# Side-chain changes in a nanobody designed against a mycobacterial chromosome partitioning protein

The target was a chromosome partitioning protein from Mycobacteriaceae.

Target sequence, numbered from its first residue: MSTARPSRNPHLSSTTVPHQKSETVQQEEHPVTRFVTTDPTAAAAATEALRDAASQFRATITGASQKLEGHPEDPFTADDALAGLERWVRGEKSRRRRVGRLLLLLAETGVSERALADRIGLGRHAVGQLIADARVEREADA

Starting nanobody, numbered sequentially rather than by an antibody scheme: EVQLVESGGGVVQPGGSLRLSCVASRIKISDHLMAWYRQTPGNQRDWLATISDKGKADYADSVKGRFTVSRDNAKNTVYLQMNSLRPEDTALYYCRDEDYDYWGQGTLVTVSS

Co-folded model of the target and the binder:
Amino acid sequence: MSTARPSRNPHLSSTTVPHQKSETVQQEEHPVTRFVTTDPTAAAAATEALRDAASQFRATITGASQKLEGHPEDPFTADDALAGLERWVRGEKSRRRRVGRLLLLLAETGVSERALADRIGLGRHAVGQLIADARVEREADA
Amino acid sequence: EVQLVESGGGVVQPGGSLRLSCVASRIKISDHLMAWYRQTPGNQRDWLATISDKGKADYADSVKGRFTVSRDNAKNTVYLQMNSLRPEDTALYYCRDEDYDYWGQGTLVTVSS
Repeated sequence: MSTARPSRNPHLSSTTVPHQKSETVQQEEHPVTRFVTTDPTAAAAATEALRDAASQFRATITGASQKLEGHPEDPFTADDALAGLERWVRGEKSRRRRVGRLLLLLAETGVSERALADRIGLGRHAVGQLIADARVEREADA
Repeated sequence: EVQLVESGGGVVQPGGSLRLSCVASRIKISDHLMAWYRQTPGNQRDWLATISDKGKADYADSVKGRFTVSRDNAKNTVYLQMNSLRPEDTALYYCRDEDYDYWGQGTLVTVSS
């Protein structure tokens, strides 16, 4: 007799079901992932800068993208792939700066860092560090 | 030491044109991402244009249609052609190597009657 219903209906018998939700839902409230109330003038300025920041970011990936296209009239070679990888790796610092700048501007439009992290799928510390680095760079450029 | 040296700045009337050059030494920039920025007193440097190694350009909205970035890899040089200049284009103009984070020292453009 093989009750192949390995009873692992533990879930069914989990008389424990109800008490768990509890632990988190309400208290952690967080969040409201809304934008923080901000200076409307600063938020408008940040919004107007988003297209330029996006263009800067797009530029940081163009070189590797173009290398990876190879040459249409030639076979794609291992050297073409390696050149694309090399170009990609070389641009890492610049891409990180431009992602950070986009995140900083988005935060200045009123989107919280937590909402940004949730939306784009990065950890909150990673988003916070990218934004902090972008703020330092902007201050150094001023 | 690596240097980026901008030149071509000067005084020009509104509506005029200038062409800036950025010559790199001690580093070959032919496959680097290169950019132009400008700065007015009291403000941060503003991005203007970026050009890829194969010549694809991107522009800030404020200069699109008036400025053109180009490069001559044989001369290790990047250019910024500035047309229809306005008084608000008065600034110190910088070249930057975006891959290695080098900056030039700037060339001054003054647009005034």

All structures and all shifts in binding described here were predicted computationally, and none was confirmed by measurement.

## Design 1: p.Lys54Glu

The change p.Lys54Glu was expected to weaken binding greatly relative to the baseline, the best design so far and at this stage the starting nanobody. Lys54, in the binder's CDR2 loop, had rested against target Gln66 and hydrogen-bonded to its backbone. Glutamate gave up these contacts for a salt bridge with target Lys67. Elsewhere, binder Asp58 came to lie against target Ala59, while binder Glu98 lost its salt bridge with target Arg97. The new ion pair apparently did not repay what had been lost, and the change was discarded.

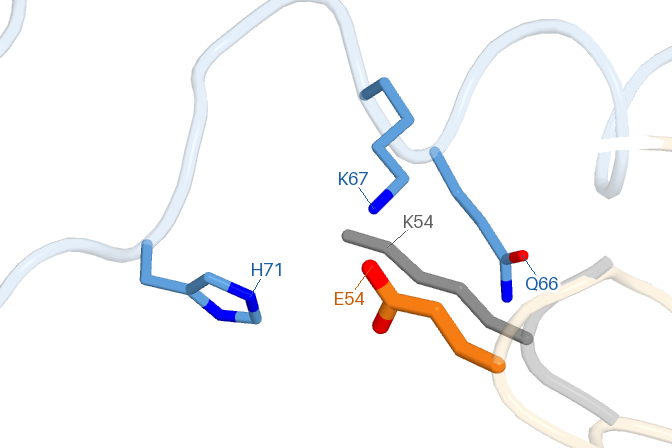
Close-up of p.Lys54Glu with target Gln66, Lys67 and His71, showing the old side chain in gray, the new one in orange and the target's residues in blue. Here and below, any dashes link polar atoms that lie close in one sampled model; the text counts only contacts that most of the models share.

## Design 2: p.Asp31Arg

By the model's reckoning, the p.Asp31Arg variant was a far weaker binder than the baseline. Asp31, in CDR1, had formed a salt bridge with target Arg90 and backbone hydrogen bonds with target Arg87 and Arg90. The arginine variant could not be placed on the target with confidence, so its contacts remained unknown. Replacing a short acid with a long, positive side chain probably turned attraction to these arginines into repulsion. Asp31 was retained.

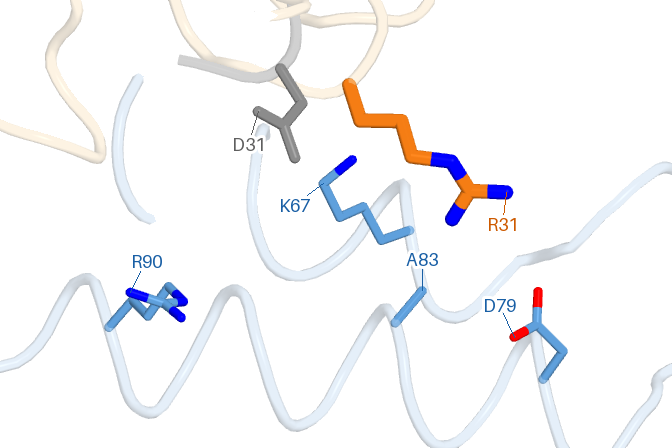
Close-up of p.Asp31Arg with target Lys67, Asp79, Ala83 and Arg90.

## Design 3: p.Tyr100Trp

With p.Tyr100Trp, the nanobody was predicted to bind much more loosely than the baseline. Tyr100, in CDR3, had lain against target Arg90, a favorable pairing because an aromatic ring can stack on an arginine's flat, charged end. Tryptophan can do so too, yet no reliable complex emerged. Its larger ring system may have fitted poorly, or the tyrosine hydroxyl may have been missed. The change was not kept.

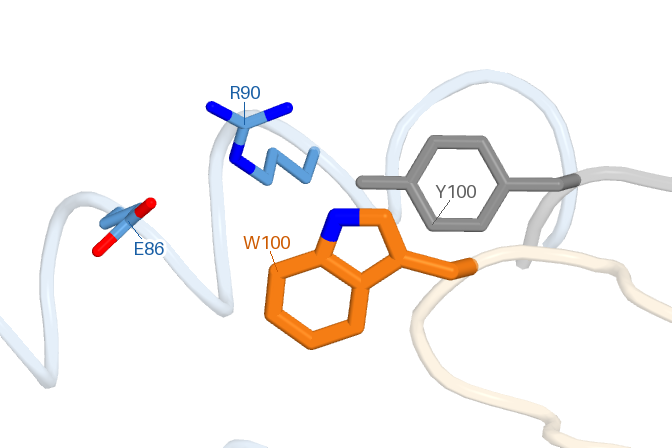
Close-up of p.Tyr100Trp with target Glu86 and Arg90.

## Design 4: p.Thr50Ile

Put simply, p.Thr50Ile made the modelled binder hold the target far less tightly than the baseline did. Thr50, in CDR2, had sat against Ala59 on a target helix. Isoleucine keeps threonine's branched shape but replaces the hydroxyl with an ethyl group, which might seem to suit an alanine neighbor. The variant, however, had no dependable binding orientation, suggesting that the site either lacked room or needed the small polar group. Threonine stayed.

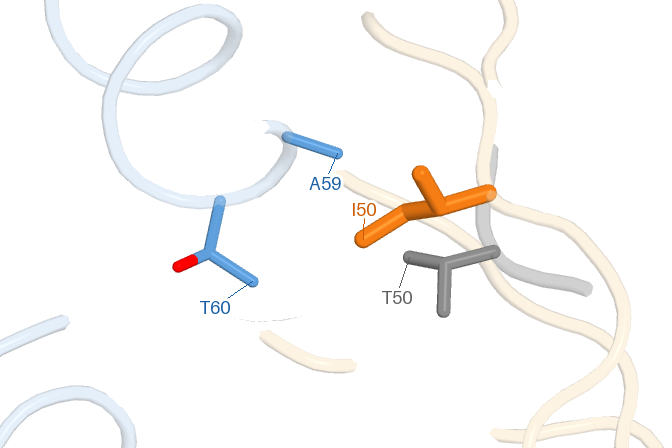
Close-up of p.Thr50Ile with target Ala59 and Thr60.

## Design 5: p.Asp99Trp

Modelled in complex with the target, the p.Asp99Trp variant appeared to be a much weaker binder than the baseline. Asp99, in CDR3, had formed salt bridges with target Arg87 and Arg90 and also pressed against the latter. With tryptophan, the position of the nanobody became uncertain. The change removed a negative charge and added considerable bulk, and this design alone could not separate those effects. It was set aside.

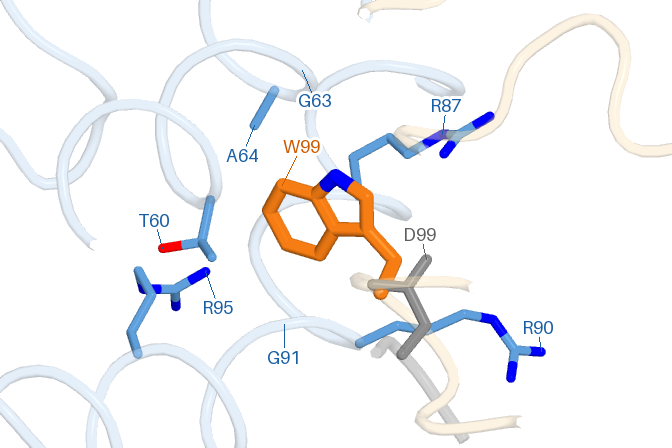
Close-up of p.Asp99Trp with target Thr60, Gly63, Ala64, Arg87, Arg90, Gly91 and Arg95.

## Design 6: p.Ser52Thr

With p.Ser52Thr in place, the predictions indicated that the nanobody plausibly bound better than the baseline. Ser52, in CDR2, had touched target Thr62 and hydrogen-bonded to target Gln66. Threonine preserved both interactions and also reached target Gly63. Because glycine has no side chain, it leaves a shallow hollow on a helix, and threonine's extra methyl group probably helped fill it without sacrificing the hydroxyl. This design became the baseline.

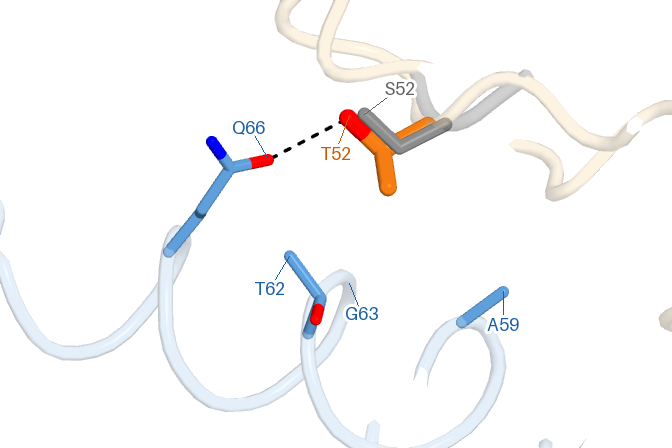
Close-up of p.Ser52Thr with target Ala59, Thr62, Gly63 and Gln66.

## Design 7: p.Thr50Tyr

The change p.Thr50Tyr was expected to weaken binding sharply relative to the new baseline. Where binder Thr50 had fitted against target Ala59, tyrosine yielded no trustworthy arrangement of the complex. Tyrosine has a hydroxyl, but carries it at the far end of a large ring, where it could hardly substitute for that of threonine. As with isoleucine, crowding was a reasonable inference, and the change was dropped.

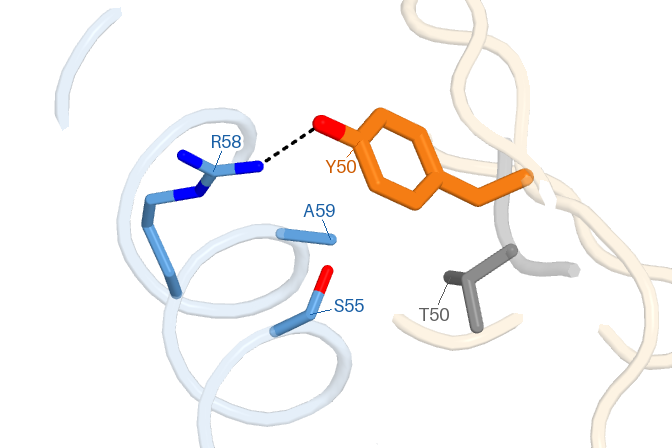
Close-up of p.Thr50Tyr with target Ser55, Arg58 and Ala59.

## Design 8: p.His32Leu

By the model's reckoning, the p.His32Leu variant was about as good a binder as the baseline. His32, in CDR1, had only grazed target Arg87 and Arg90, and leucine did the same. The exchange of a polar ring for an aliphatic side chain seemed to matter little where contact was so marginal. With no clear advantage, it was not carried forward.

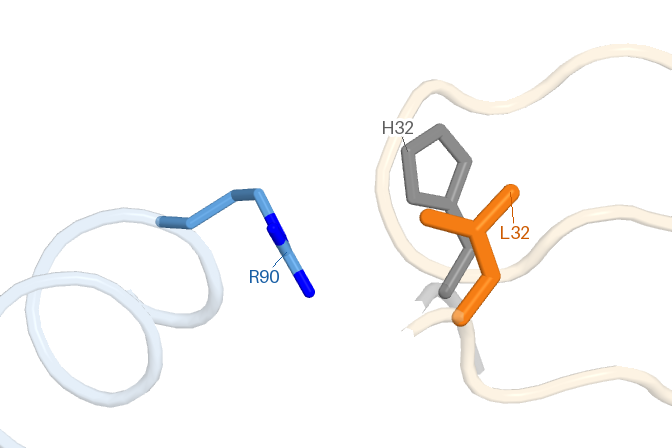
Close-up of p.His32Leu with target Arg90.

## Design 9: p.Asp99Asn

With p.Asp99Asn, the nanobody was computed to bind far more loosely than the baseline. Asparagine is nearly the same size as aspartate but is neutral, so it could not reproduce the salt bridges from binder Asp99 to target Arg87 and Arg90. The variant could not be docked convincingly. Bulk therefore seemed unnecessary to explain the earlier tryptophan result, since both changes removed the negative charge. Asp99 was retained.

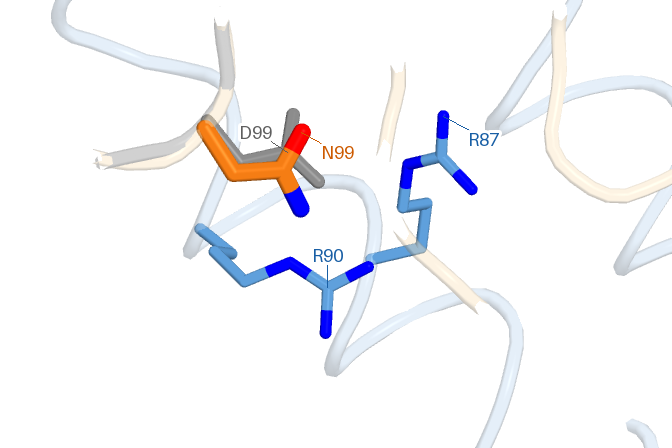
Close-up of p.Asp99Asn, laid onto the earlier design's pose, with target Arg87 and Arg90.

## Design 10: p.Thr50Leu

In plain terms, p.Thr50Leu left the predicted hold on the target much weaker than that of the baseline. Leucine branches farther from the backbone than isoleucine, but this different shape also gave no credible complex in place of the one in which binder Thr50 met target Ala59. Isoleucine, tyrosine and leucine are all larger than threonine and lack a hydroxyl near the backbone, so size, polarity or both could have been responsible. The baseline stood.

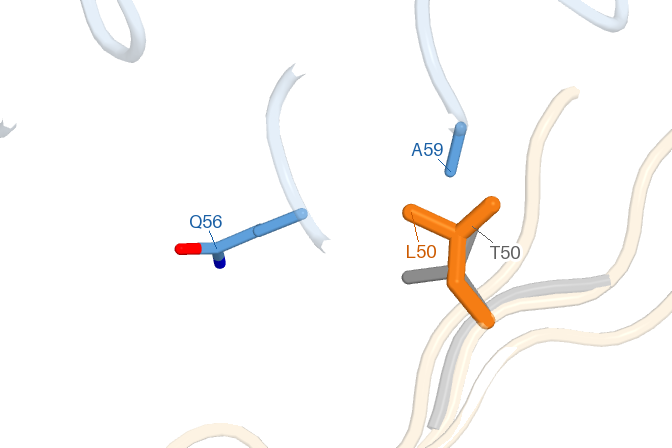
Close-up of p.Thr50Leu, laid onto the earlier design's pose, with target Gln56 and Ala59.

## Design 11: p.Asp58Asn

The p.Asp58Asn variant, modelled with the target, seemed a far weaker binder than the baseline. Binder Asp58, in CDR2, had made a salt bridge with target Arg58 and leaned on target Ala59. With the neutral amide, the model found no convincing placement for the nanobody. Since the shape of the side chain hardly altered, its charge was probably what mattered, and aspartate was kept.

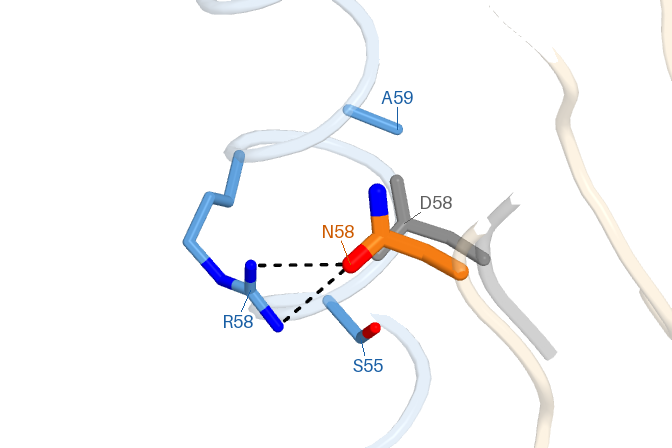
Close-up of p.Asp58Asn with target Ser55, Arg58 and Ala59.

## Design 12: p.Asp31Glu

With p.Asp31Glu in place, the nanobody plausibly bound worse than the baseline, according to the model. Glutamate kept the negative charge but, longer by a methylene group, paired with target Lys67. The salt bridge from binder Asp31 to target Arg90 disappeared, as did the backbone hydrogen bonds with target Arg87 and Arg90. The predicted penalty was milder than with arginine, suggesting that both charge and reach counted here. The change was not adopted.

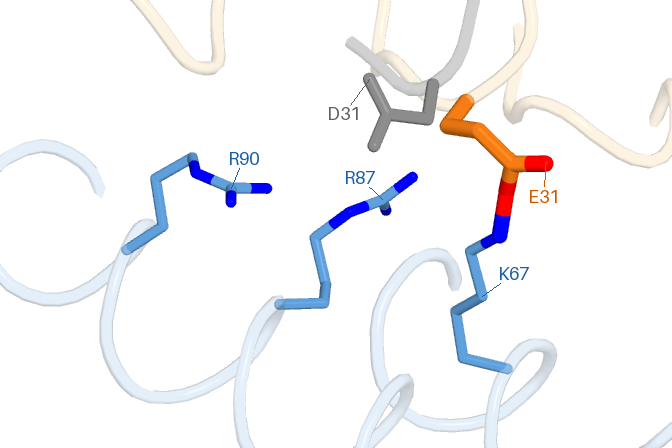
Close-up of p.Asp31Glu with target Lys67, Arg87 and Arg90.

## Design 13: p.Lys56Ile

The change p.Lys56Ile was expected to weaken binding relative to the baseline. Lys56, in the binder's CDR2, had rested on target Thr62. Isoleucine kept that contact and extended it to target Gln66, so lost packing did not explain the result. One possibility was that a purely nonpolar group covered the glutamine's amide without offering it a hydrogen bond. The baseline was unchanged.

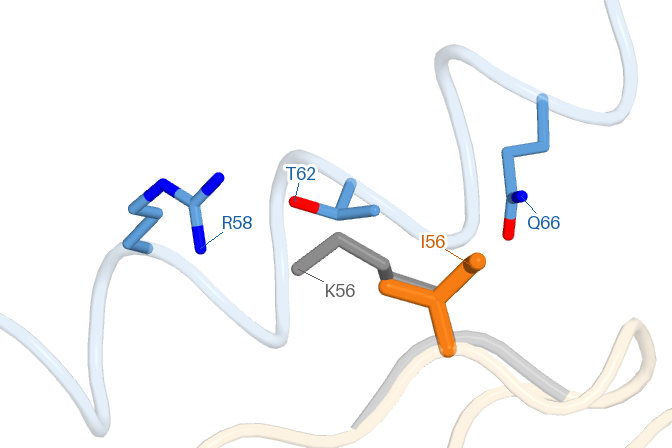
Close-up of p.Lys56Ile with target Arg58, Thr62 and Gln66.

## Design 14: p.Tyr59Phe

In the model's estimation, the p.Tyr59Phe variant bound about as well as the baseline. Tyr59, in the binder's CDR2, had merely brushed target Asp52, and phenylalanine made no consistent contact with the target. The hydroxyl appeared dispensable at this peripheral position, but its removal brought no evident benefit, and tyrosine remained.

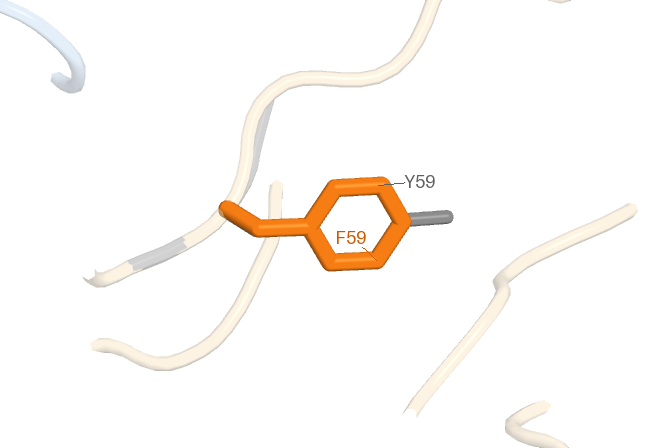
Close-up of p.Tyr59Phe, with no target residue near enough to be drawn.

## Design 15: p.Tyr100Phe

With p.Tyr100Phe, the nanobody was predicted to bind more loosely than the baseline. Phenylalanine lay against target Arg90 just as binder Tyr100 had, and binder Asp61 gained packing against target Arg51, so the contacts offered no clear explanation. Tyrosine's hydroxyl may have made its ring a better partner for arginine. Tryptophan also lacks that group, and its extra bulk might account for its larger predicted penalty. Tyr100 was kept.

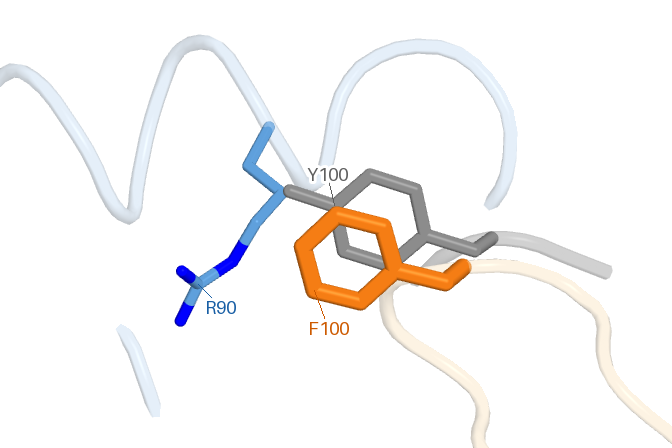
Close-up of p.Tyr100Phe with target Arg90.

## Design 16: p.Lys56Thr

Put simply, p.Lys56Thr made the modelled binder hold the target more tightly than the baseline did. Threonine retained the contact that binder Lys56 had made with target Thr62 and added a hydrogen bond to target Gln66. Elsewhere, binder Lys54 gained a salt bridge with target Glu69, while binder Asp101 lost one with target Arg97.

The comparison with isoleucine was instructive. Both replacements were branched and both removed the positive charge, so neither property alone accounted for the predicted gain. The likelier cause was a small side chain whose hydroxyl could satisfy the glutamine. This design, which also carried p.Ser52Thr, became the baseline.

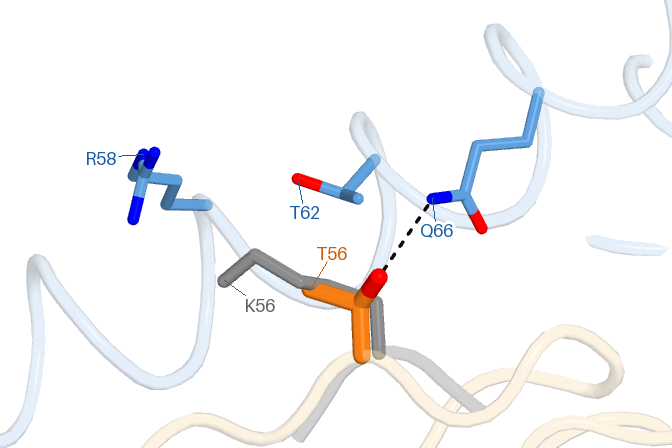
Close-up of p.Lys56Thr with target Arg58, Thr62 and Gln66.

## Design 17: p.Asp101Ser

Modelled in complex with the target, the p.Asp101Ser variant appeared a much weaker binder than the baseline. Asp101, in CDR3, was by then only in glancing contact with target Arg97, as was the serine that replaced it, and binder Glu98 gained a salt bridge with target Arg98. These contacts did not explain so large an effect. The aspartate may have supported the loop's shape or attracted the basic target surface from a distance. The change was discarded.

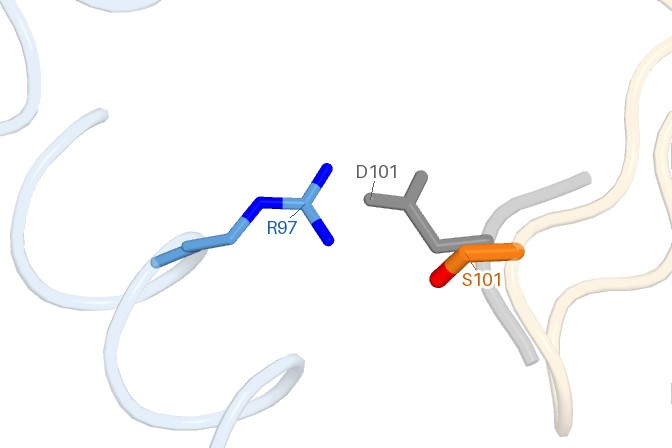
Close-up of p.Asp101Ser with target Arg97.

## The resulting nanobody: p.Ser52Thr + p.Lys56Thr

The best design overall was design 16, carrying p.Ser52Thr + p.Lys56Thr. It was predicted to bind far better than the starting nanobody, although confidence in its modelled interface was only moderate.

Its sequence was: EVQLVESGGGVVQPGGSLRLSCVASRIKISDHLMAWYRQTPGNQRDWLATITDKGTADYADSVKGRFTVSRDNAKNTVYLQMNSLRPEDTALYYCRDEDYDYWGQGTLVTVSS

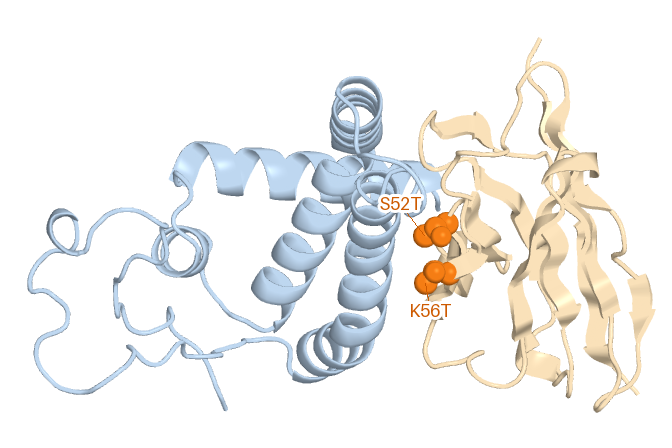
The whole final complex, with the target in pale blue, the binder in pale orange and the side chains changed by p.Ser52Thr + p.Lys56Thr as orange spheres.

## What the predictions favored against this target

The predictions favored short acidic side chains facing the target's arginines. Binder Asp31 and Asp99 engaged target Arg87 and Arg90, with Tyr100 preferred as the aromatic partner of the latter, and binder Asp58 paired with target Arg58. Binder Asp101 also appeared important, despite little direct contact.

Along the target helix from Ala59 to Gln66, they favored small, hydroxyl-bearing residues. Threonine was the preferred residue among those tried at binder positions 50, 52 and 56, meeting target Ala59, Thr62 and Gly63 and, from positions 52 and 56, hydrogen-bonding to target Gln66. Binder Lys54 complemented these by lying against that glutamine and pairing with target Glu69.

Other binder residues carried parts of the modelled interface but were never varied. Among them, Leu33 and Trp47 supplied nonpolar packing, Tyr37 and Gln39 made hydrogen bonds, and Asp53, Asp61 and Arg96 formed salt bridges with target Arg87, Arg51 and Glu137, respectively. Binder positions 32 and 59 tolerated the changes tried without benefiting from them.

The predictions argued against neutralizing the binder's aspartates at 58, 99 and 101, lengthening or reversing the charge of Asp31, enlarging Thr50, placing isoleucine at 56 or exchanging Tyr100 for another aromatic residue. They also disfavored glutamate at binder position 31 or 54, where a new salt bridge to target Lys67 came at the expense of existing contacts.